# Nanobody edits at the surface of a Microbulbifer acetyltransferase

The target is [ribosomal protein bS18]-alanine N-acetyltransferase from Microbulbifer.

Target sequence: MSADDIAAVHTNEILAYSHPWTQDVFHDCLTNGCSCLVAETDNKIVGHGIMSAPFGQARIFNICIAPQWQGRGFGRLMVEHMLDVGRKYGAQIAFLEVRPSNVNAIRLYKSIGFSEVGRRRNYYPAEDSREDAIVMALPLTSGTAGFCSALRPRC

Starting nanobody, numbered sequentially along the chain: QVQLVESGGGLVQAGGSLRLSCAVSGRTSNILGVGWFRQAPGKEREFVATIIRVINFTLYADSVKGRFTISRDTAKNMVFLQMNSLKIEDTALYYCAVILRGYYGLIDSAESMDYWGQGTQVTVSS

Computed backbone of the complex, before any changes:
Amino acid sequence: MSADDIAAVHTNEILAYSHPWTQDVFHDCLTNGCSCLVAETDNKIVGHGIMSAPFGQARIFNICIAPQWQGRGFGRLMVEHMLDVGRKYGAQIAFLEVRPSNVNAIRLYKSIGFSEVGRRRNYYPAEDSREDAIVMALPLTSGTAGFCSALRPRC
Amino acid sequence: QVQLVESGGGLVQAGGSLRLSCAVSGRTSNILGVGWFRQAPGKEREFVATIIRVINFTLYADSVKGRFTISRDTAKNMVFLQMNSLKIEDTALYYCAVILRGYYGLIDSAESMDYWGQGTQVTVSS
């Protein structure tokens, strides 16, 4: 992601979320040592992700797939790429937060191997109230499982 | 509200072993993880090990890696620190601590801990 990408990133962000990040937040992430990622096809930004990996602990702050590109596997590819970035920074564990109401995201994260490890009460804004955040975690260096892990290349 | 009680400290000869226990009681349903820290006289509190409760992920300080093992009893609210090949420099007051609030801060930082025990003394003699 570069500064020239932020307008398109922000357009996707406001279409995907009821409480979107602002352009200024994306600019701050670019200047403050975050890994700011975009996924592209045919010179179109289809999604973005914001993360950091300080002191061997990766944190995924924002993941967005543009609505017209959702349901096509790009969410999984984005998360897997962000985990690879975390591994390259030496991260041993990844954390993220998700709304309990976002059942599709939770299903995706569980299928990748994330587990719920905690909750933050009333973290997210909602229409007439607030919604909890589910905290999920994935070990990045756990178990070089034996020869036949489900997510491995063919033997 | 969470209460923590450490036990298993004592005097041990260099090269020996001890097992510390941390009994965790109160509102335990929101515990993300349990850590062990130590403080020698005149020194700052130092990270030893953390376990993330649900996934059993463990993290160790470099100074204890390969010698110390953190574990939990899944049937009890107990966390253990098995300390092998003890050295004189392992002499300290050992604390257990809990993280309740999701992923705020680093899991190996004292500032991220929400509750602390009183500590148990470990003394390693030559």

All structures here are predicted, and the binding outcomes are computed from them rather than measured.

## CDR3 between target Q57 and R120

The first design makes the edit Y103S in the binder's CDR3, and predicted binding is reduced. In the starting nanobody, Y103 lies against target F95 and E97, and its backbone hydrogen-bonds to target R59. With serine, the nanobody cannot be placed reliably on the target, which suggests that the ring helps seat the starting loop. The starting sequence remains the reference, the best design so far and the one on which each new design is built.

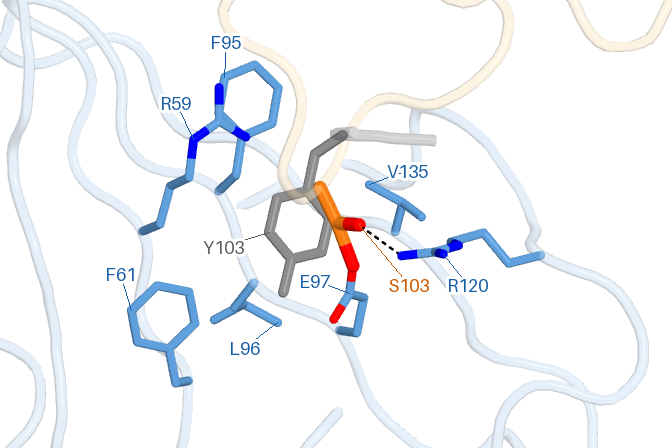
Binder edit Y103S is shown near target R59, F95 and E97, with the old side chain gray, the new one orange and target residues blue. Here and below, any dashes link polar atoms that lie close in one sampled model; the description keeps to bonds found in a majority of the models.

At the next position, Y104K is also expected to hurt. Binder Y104 rests against target R120, whereas the lysine variant has no dependable bound structure. An aromatic ring can stack on arginine, while lysine brings a like charge, so lost packing and repulsion are both plausible causes. The reference keeps its tyrosine.

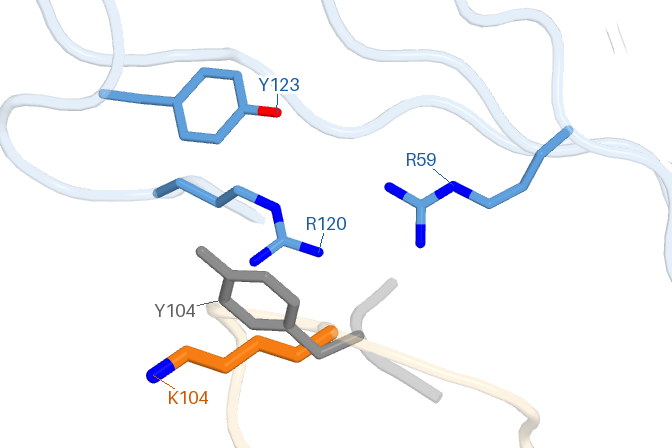
Binder edit Y104K is shown with target R59, R120 and Y123.

Combining R101I with L106Y improves predicted binding. Binder R101 only grazes target R120, but I101 lies along the target strand from V117 to R120 and reaches V135. Binder Y106 keeps the leucine's contacts with target F55 and Q57 and adds P54. Elsewhere, binder L32 gains packing with target F95 and binder I107 with target Q57, while binder I52 draws away from target V117.

Isoleucine removes a positive charge beside the target's arginines and offers a nonpolar surface to the strand, and tyrosine gives the target's P54–F55 loop a broader face. Either could account for the gain, and both edits enter the reference.

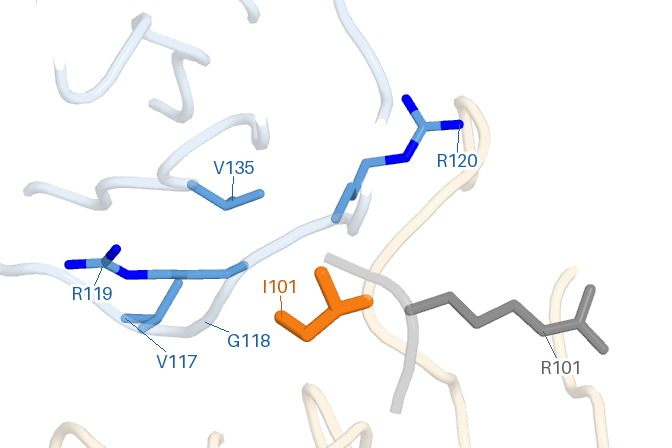
Binder edit R101I is shown beside target V117 through R120 and V135.

G105I is predicted to be harmful. The backbone at binder position 105 hydrogen-bonds to target R59 with either residue, and the added side chain finds no partner. Binder Y103 picks up target Y123, but binder Y106 and I107 both lose their packing against target Q57. A bulky residue may disturb a loop shape that glycine allows, and the edit is dropped.

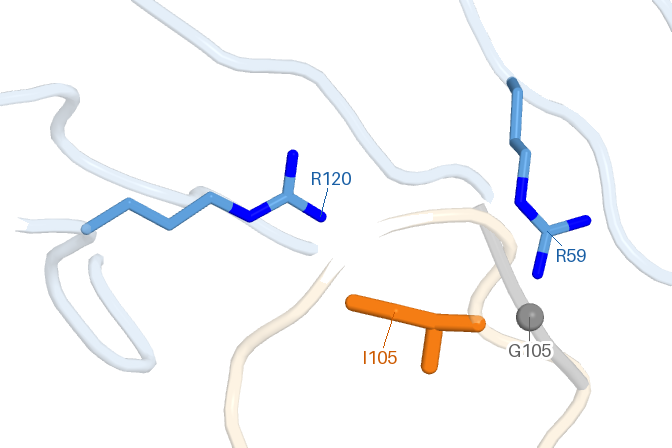
Binder edit G105I is shown with target R59 and R120.

The design carrying Y104D and I107V has reduced predicted binding. In the current reference, binder Y104 sits against target R59 and F61, and aspartate trades those contacts for a salt bridge to target R120. Binder V107 retains the backbone hydrogen bond to target Q57 but lacks the isoleucine's packing there. The new charge pair apparently does not repay the lost surface, although the cost cannot be divided between the edits. Neither is kept.

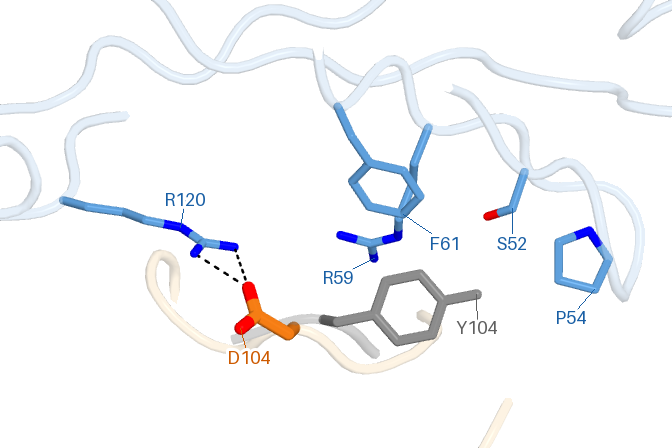
Binder edit Y104D is shown among target residues including R59, F61 and R120.

Y106R together with D108N is expected to hurt. Binder Y106 spans target P54, F55 and Q57, whereas arginine touches only F55. At binder position 108, the hydrogen bond moves from target Q57 to the backbone of target F55, and binder G105 gains a backbone bond to target Q57. Thinner coverage of the target loop or the more positive charge could be responsible, but neither edit is tested alone. The reference stands.

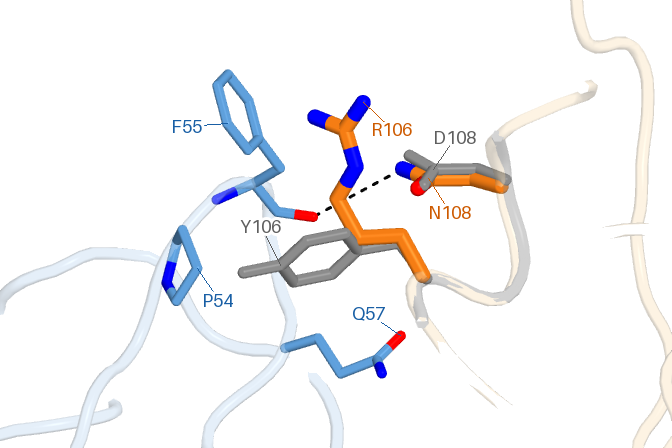
Binder edits Y106R and D108N are shown with target P54, F55 and Q57.

## CDR2 beside target Q92, I93 and P139

With F57L and L59I in the binder's CDR2, predicted binding is greatly reduced. Binder F57 normally fits against target Q92, I93 and P139, while binder L59 just brushes target Q57 and Q92. The edited nanobody has no reliable placement, so its contacts cannot be read. Losing the phenyl ring is the likelier cause, given its larger share of the interface, though L59I may contribute. Both edits are discarded.

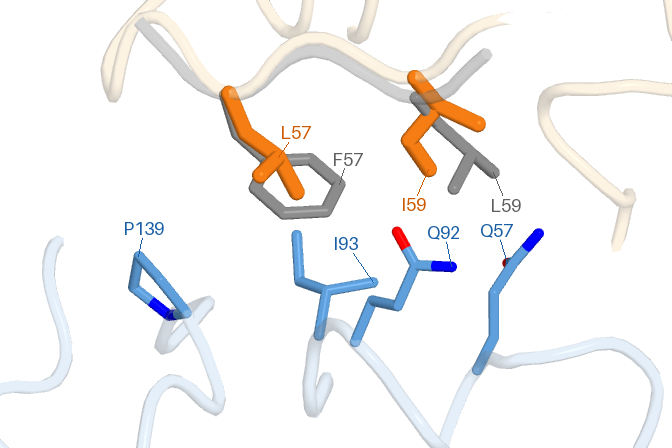
Binder edits F57L and L59I are shown with target Q57, Q92, I93 and P139.

Pairing F57M with Y104V is likewise predicted to be very harmful. The design removes the binder rings that meet target Q92, I93 and P139 in one patch and target R59 and F61 in another, and its bound position is uncertain. This fits the idea that an aliphatic chain cannot stand in for binder F57, but losing Y104 could also explain much of the drop. The reference retains both aromatic residues.

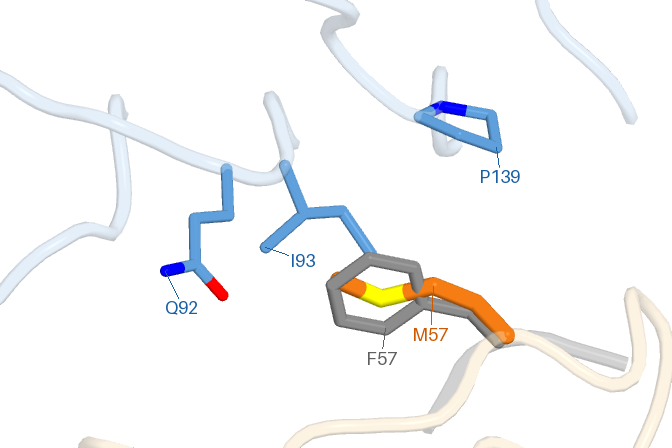
Binder edit F57M is shown with target Q92, I93 and P139.

## CDR3 along target R59 and R119–R121

The single edit G102Q greatly improves predicted binding. Binder G102 makes only glancing contact with target R120. Glutamine lies against that arginine, bonds to it through its own backbone, and also hydrogen-bonds to the backbone of target R121. Nearby, binder Y104 gains contact with target F95 and V135. A long, neutral amide appears to fasten CDR3 to the end of this target strand, which may in turn settle the tyrosine. This design becomes the reference.

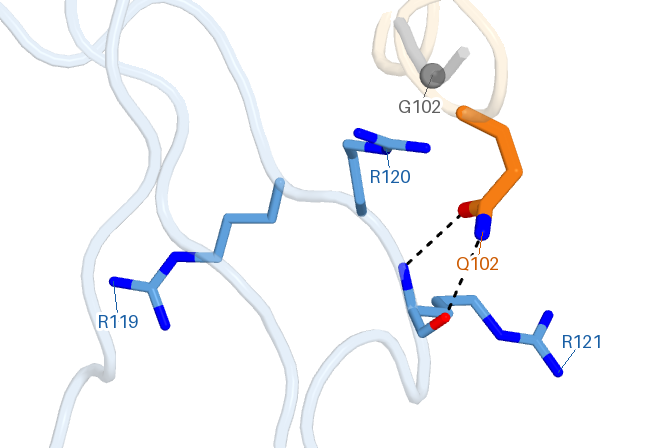
Binder edit G102Q is shown with target R119, R120 and R121.

On that reference, G105L reduces predicted binding. The backbone bond to target R59 survives, binder I101 and Y104 gain backbone bonds to target R120, and binder I107 reaches target F95. However, binder Y104 loses its packing with target R59 and its hydrogen bond to target E97, and binder L32 leaves target F95. As with isoleucine, a large side chain here seems to rearrange its neighbors without making contacts of its own. Glycine stays.

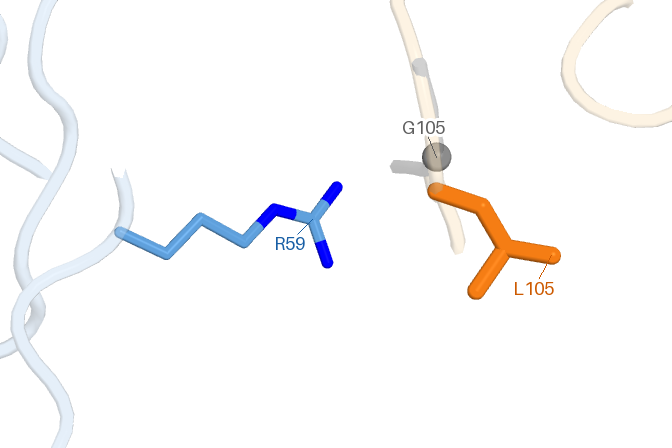
Binder edit G105L is shown beside target R59.

Y104L, made alone, is expected to hurt. Binder Y104 now touches target R59, F95, E97, R120 and V135, with a hydrogen bond to E97. Leucine keeps only target R59 and F95. Tyrosine's broad ring and polar tip probably suit this mixed charged and nonpolar patch better, and the edit is not adopted.

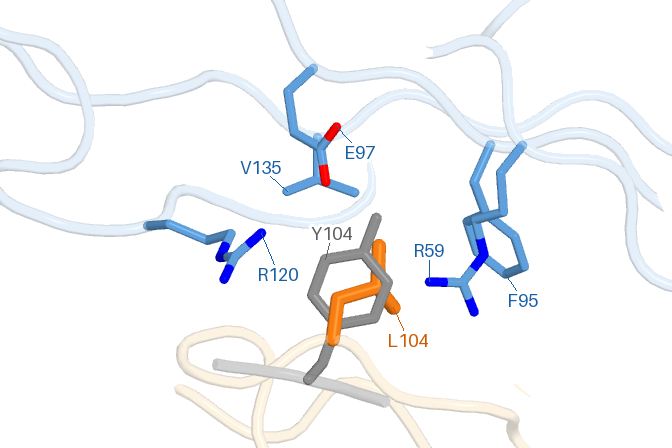
Binder edit Y104L is shown with target R59, F95, E97, R120 and V135.

Predicted binding is also reduced by Q102D. Aspartate preserves the binder's backbone bond to target R120 but gives up the packing on that residue and the hydrogen bond to the backbone of target R121. It is shorter than glutamine and has no side-chain donor, so reach and hydrogen bonding seem to matter more here than a charge opposite to the arginines. The reference keeps Q102.

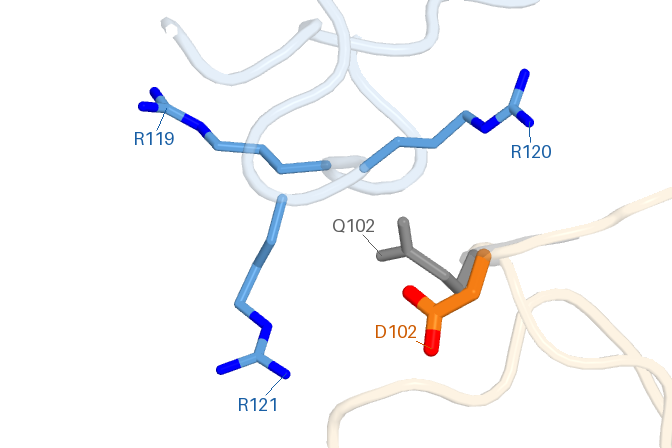
Binder edit Q102D is shown with target R119, R120 and R121.

## CDR2 and the CDR3 stretch around target F55 and Q57

I52L combined with D108S is predicted to be helpful. Binder position 52 stays at the fringe, its faint contacts shifting from target I93 and V117 to I93 and F95. Binder S108 hydrogen-bonds to target Q57, just as aspartate does. The new packing appears elsewhere: binder L59 meets target Q92, binder Y106 meets target R59, and binder I107 meets target Q57. The benefit may therefore be an indirect settling of the loops, and it cannot be assigned to either edit. Both are carried forward.

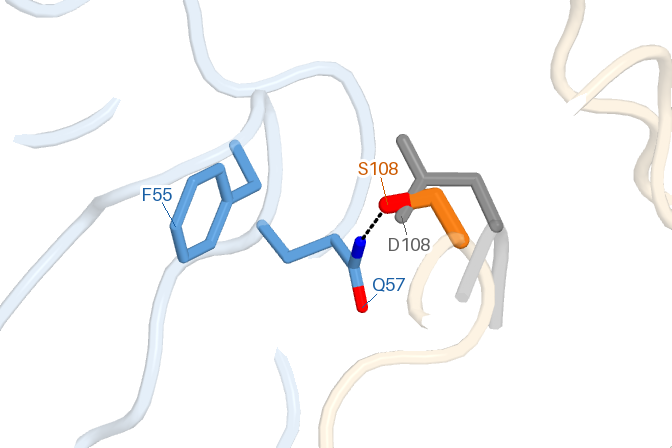
Binder edit D108S is shown with target F55 and Q57.

When Y104L is paired with S109Q, predicted binding is essentially unchanged. Leucine loses the tyrosine's contact with target F95 and its hydrogen bond to target E97, but this time it touches target R59, E97, R120 and V135 and adds a backbone bond to R59. Binder Q109 reaches target F55, where serine has no lasting contact, while binder Q102 loses packing with target R121. The glutamine at 109 may offset a cost of leucine, or leucine may fit this reference better than the earlier one. Neither edit is kept.

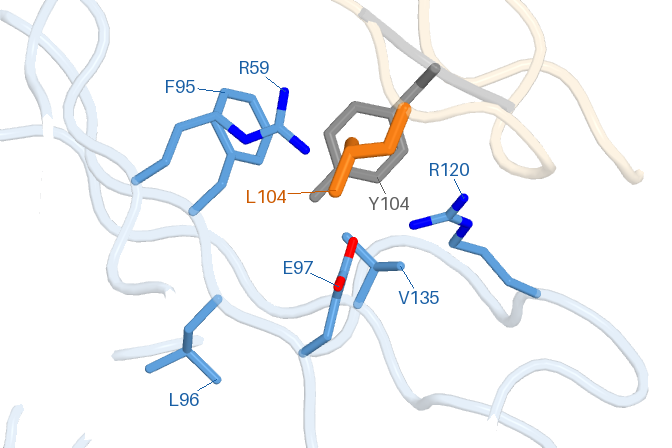
Binder edit Y104L is shown with target R59, F95 through E97, R120 and V135.

V54K with S108N is predicted to be harmless, with no clear gain. Binder K54 leans on target V117 as the valine does, presumably through its hydrocarbon stem. Binder N108 keeps the hydrogen bond to target Q57 and adds one to the backbone of target F55. Preserved contacts fit the outcome, although they do not explain why the extra bond brings no benefit. The reference stays as it is.

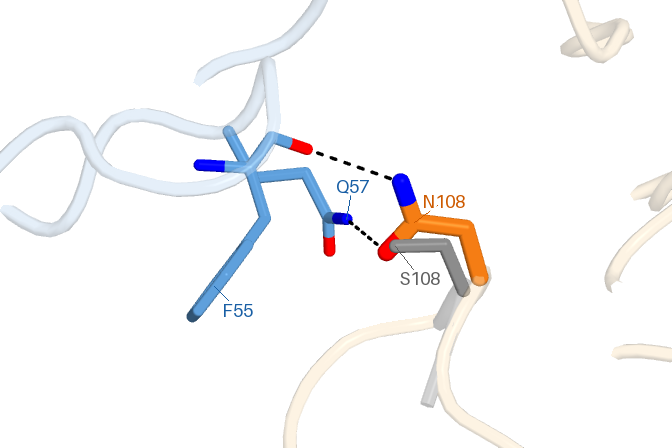
Binder edit S108N is shown with target F55 and Q57.

L59M and Y106T together leave predicted binding about unchanged. Binder M59 maintains the contact with target Q92, whereas T106 keeps only target F55 from the tyrosine's wider footprint. The backbone bond of binder G105 switches from target R59 to Q57, binder I107 gains target F95, and binder S108 loses its bond to target Q57. The contacts do not clearly explain why these losses are tolerated. The edits are not carried forward.

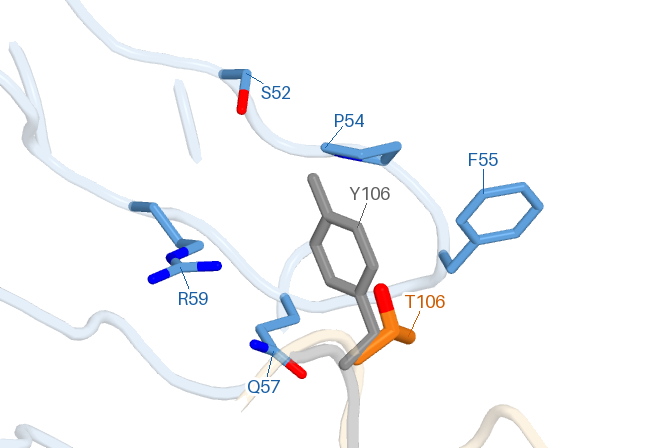
Binder edit Y106T is shown with target S52, P54, F55, Q57 and R59.

## The whole interface

The best design overall carries I52L, R101I, G102Q, L106Y and D108S. Its predicted binding is greatly improved over the start, and its interface is modelled with confidence.

Final sequence: QVQLVESGGGLVQAGGSLRLSCAVSGRTSNILGVGWFRQAPGKEREFVATILRVINFTLYADSVKGRFTISRDTAKNMVFLQMNSLKIEDTALYYCAVILIQYYGYISSAESMDYWGQGTQVTVSS

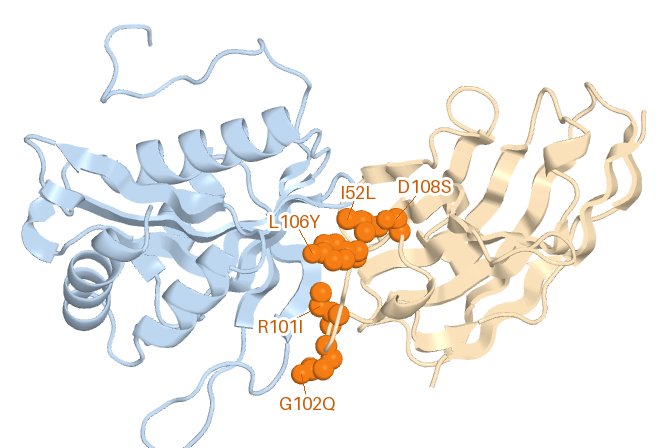
The final complex is shown with the target pale blue, the binder pale orange and the side chains that differ from the start as orange spheres.

The predictions favor a binder whose CDR3 follows the target from V117 to R121, with a nonpolar isoleucine at binder position 101 and, most clearly, a glutamine at 102 that can reach the target backbone. They prefer tyrosine at 104, against target R59, F95 and E97, and glycine at 105. Binder Y103 matters in the starting design, although it is not among the final contacts.

Around target F55 and Q57, the favored arrangement has tyrosine at binder position 106, isoleucine at 107 and a small, neutral hydrogen-bonding residue at 108. Threonine at 106 and asparagine at 108 are each tolerated in one pairing. In CDR2, the predictions support keeping binder F57 against target Q92, I93 and P139, with binder positions 54 and 55 offering hydrocarbon surface to target V117.

The predictions disfavor bulky residues at binder position 105, a charged residue of either sign at 104, aspartate at 102, and the combinations that replace F57 or put arginine at 106. Although this target surface is rich in arginine, close packing and neutral hydrogen bonds are expected to serve a binder better than added negative charge.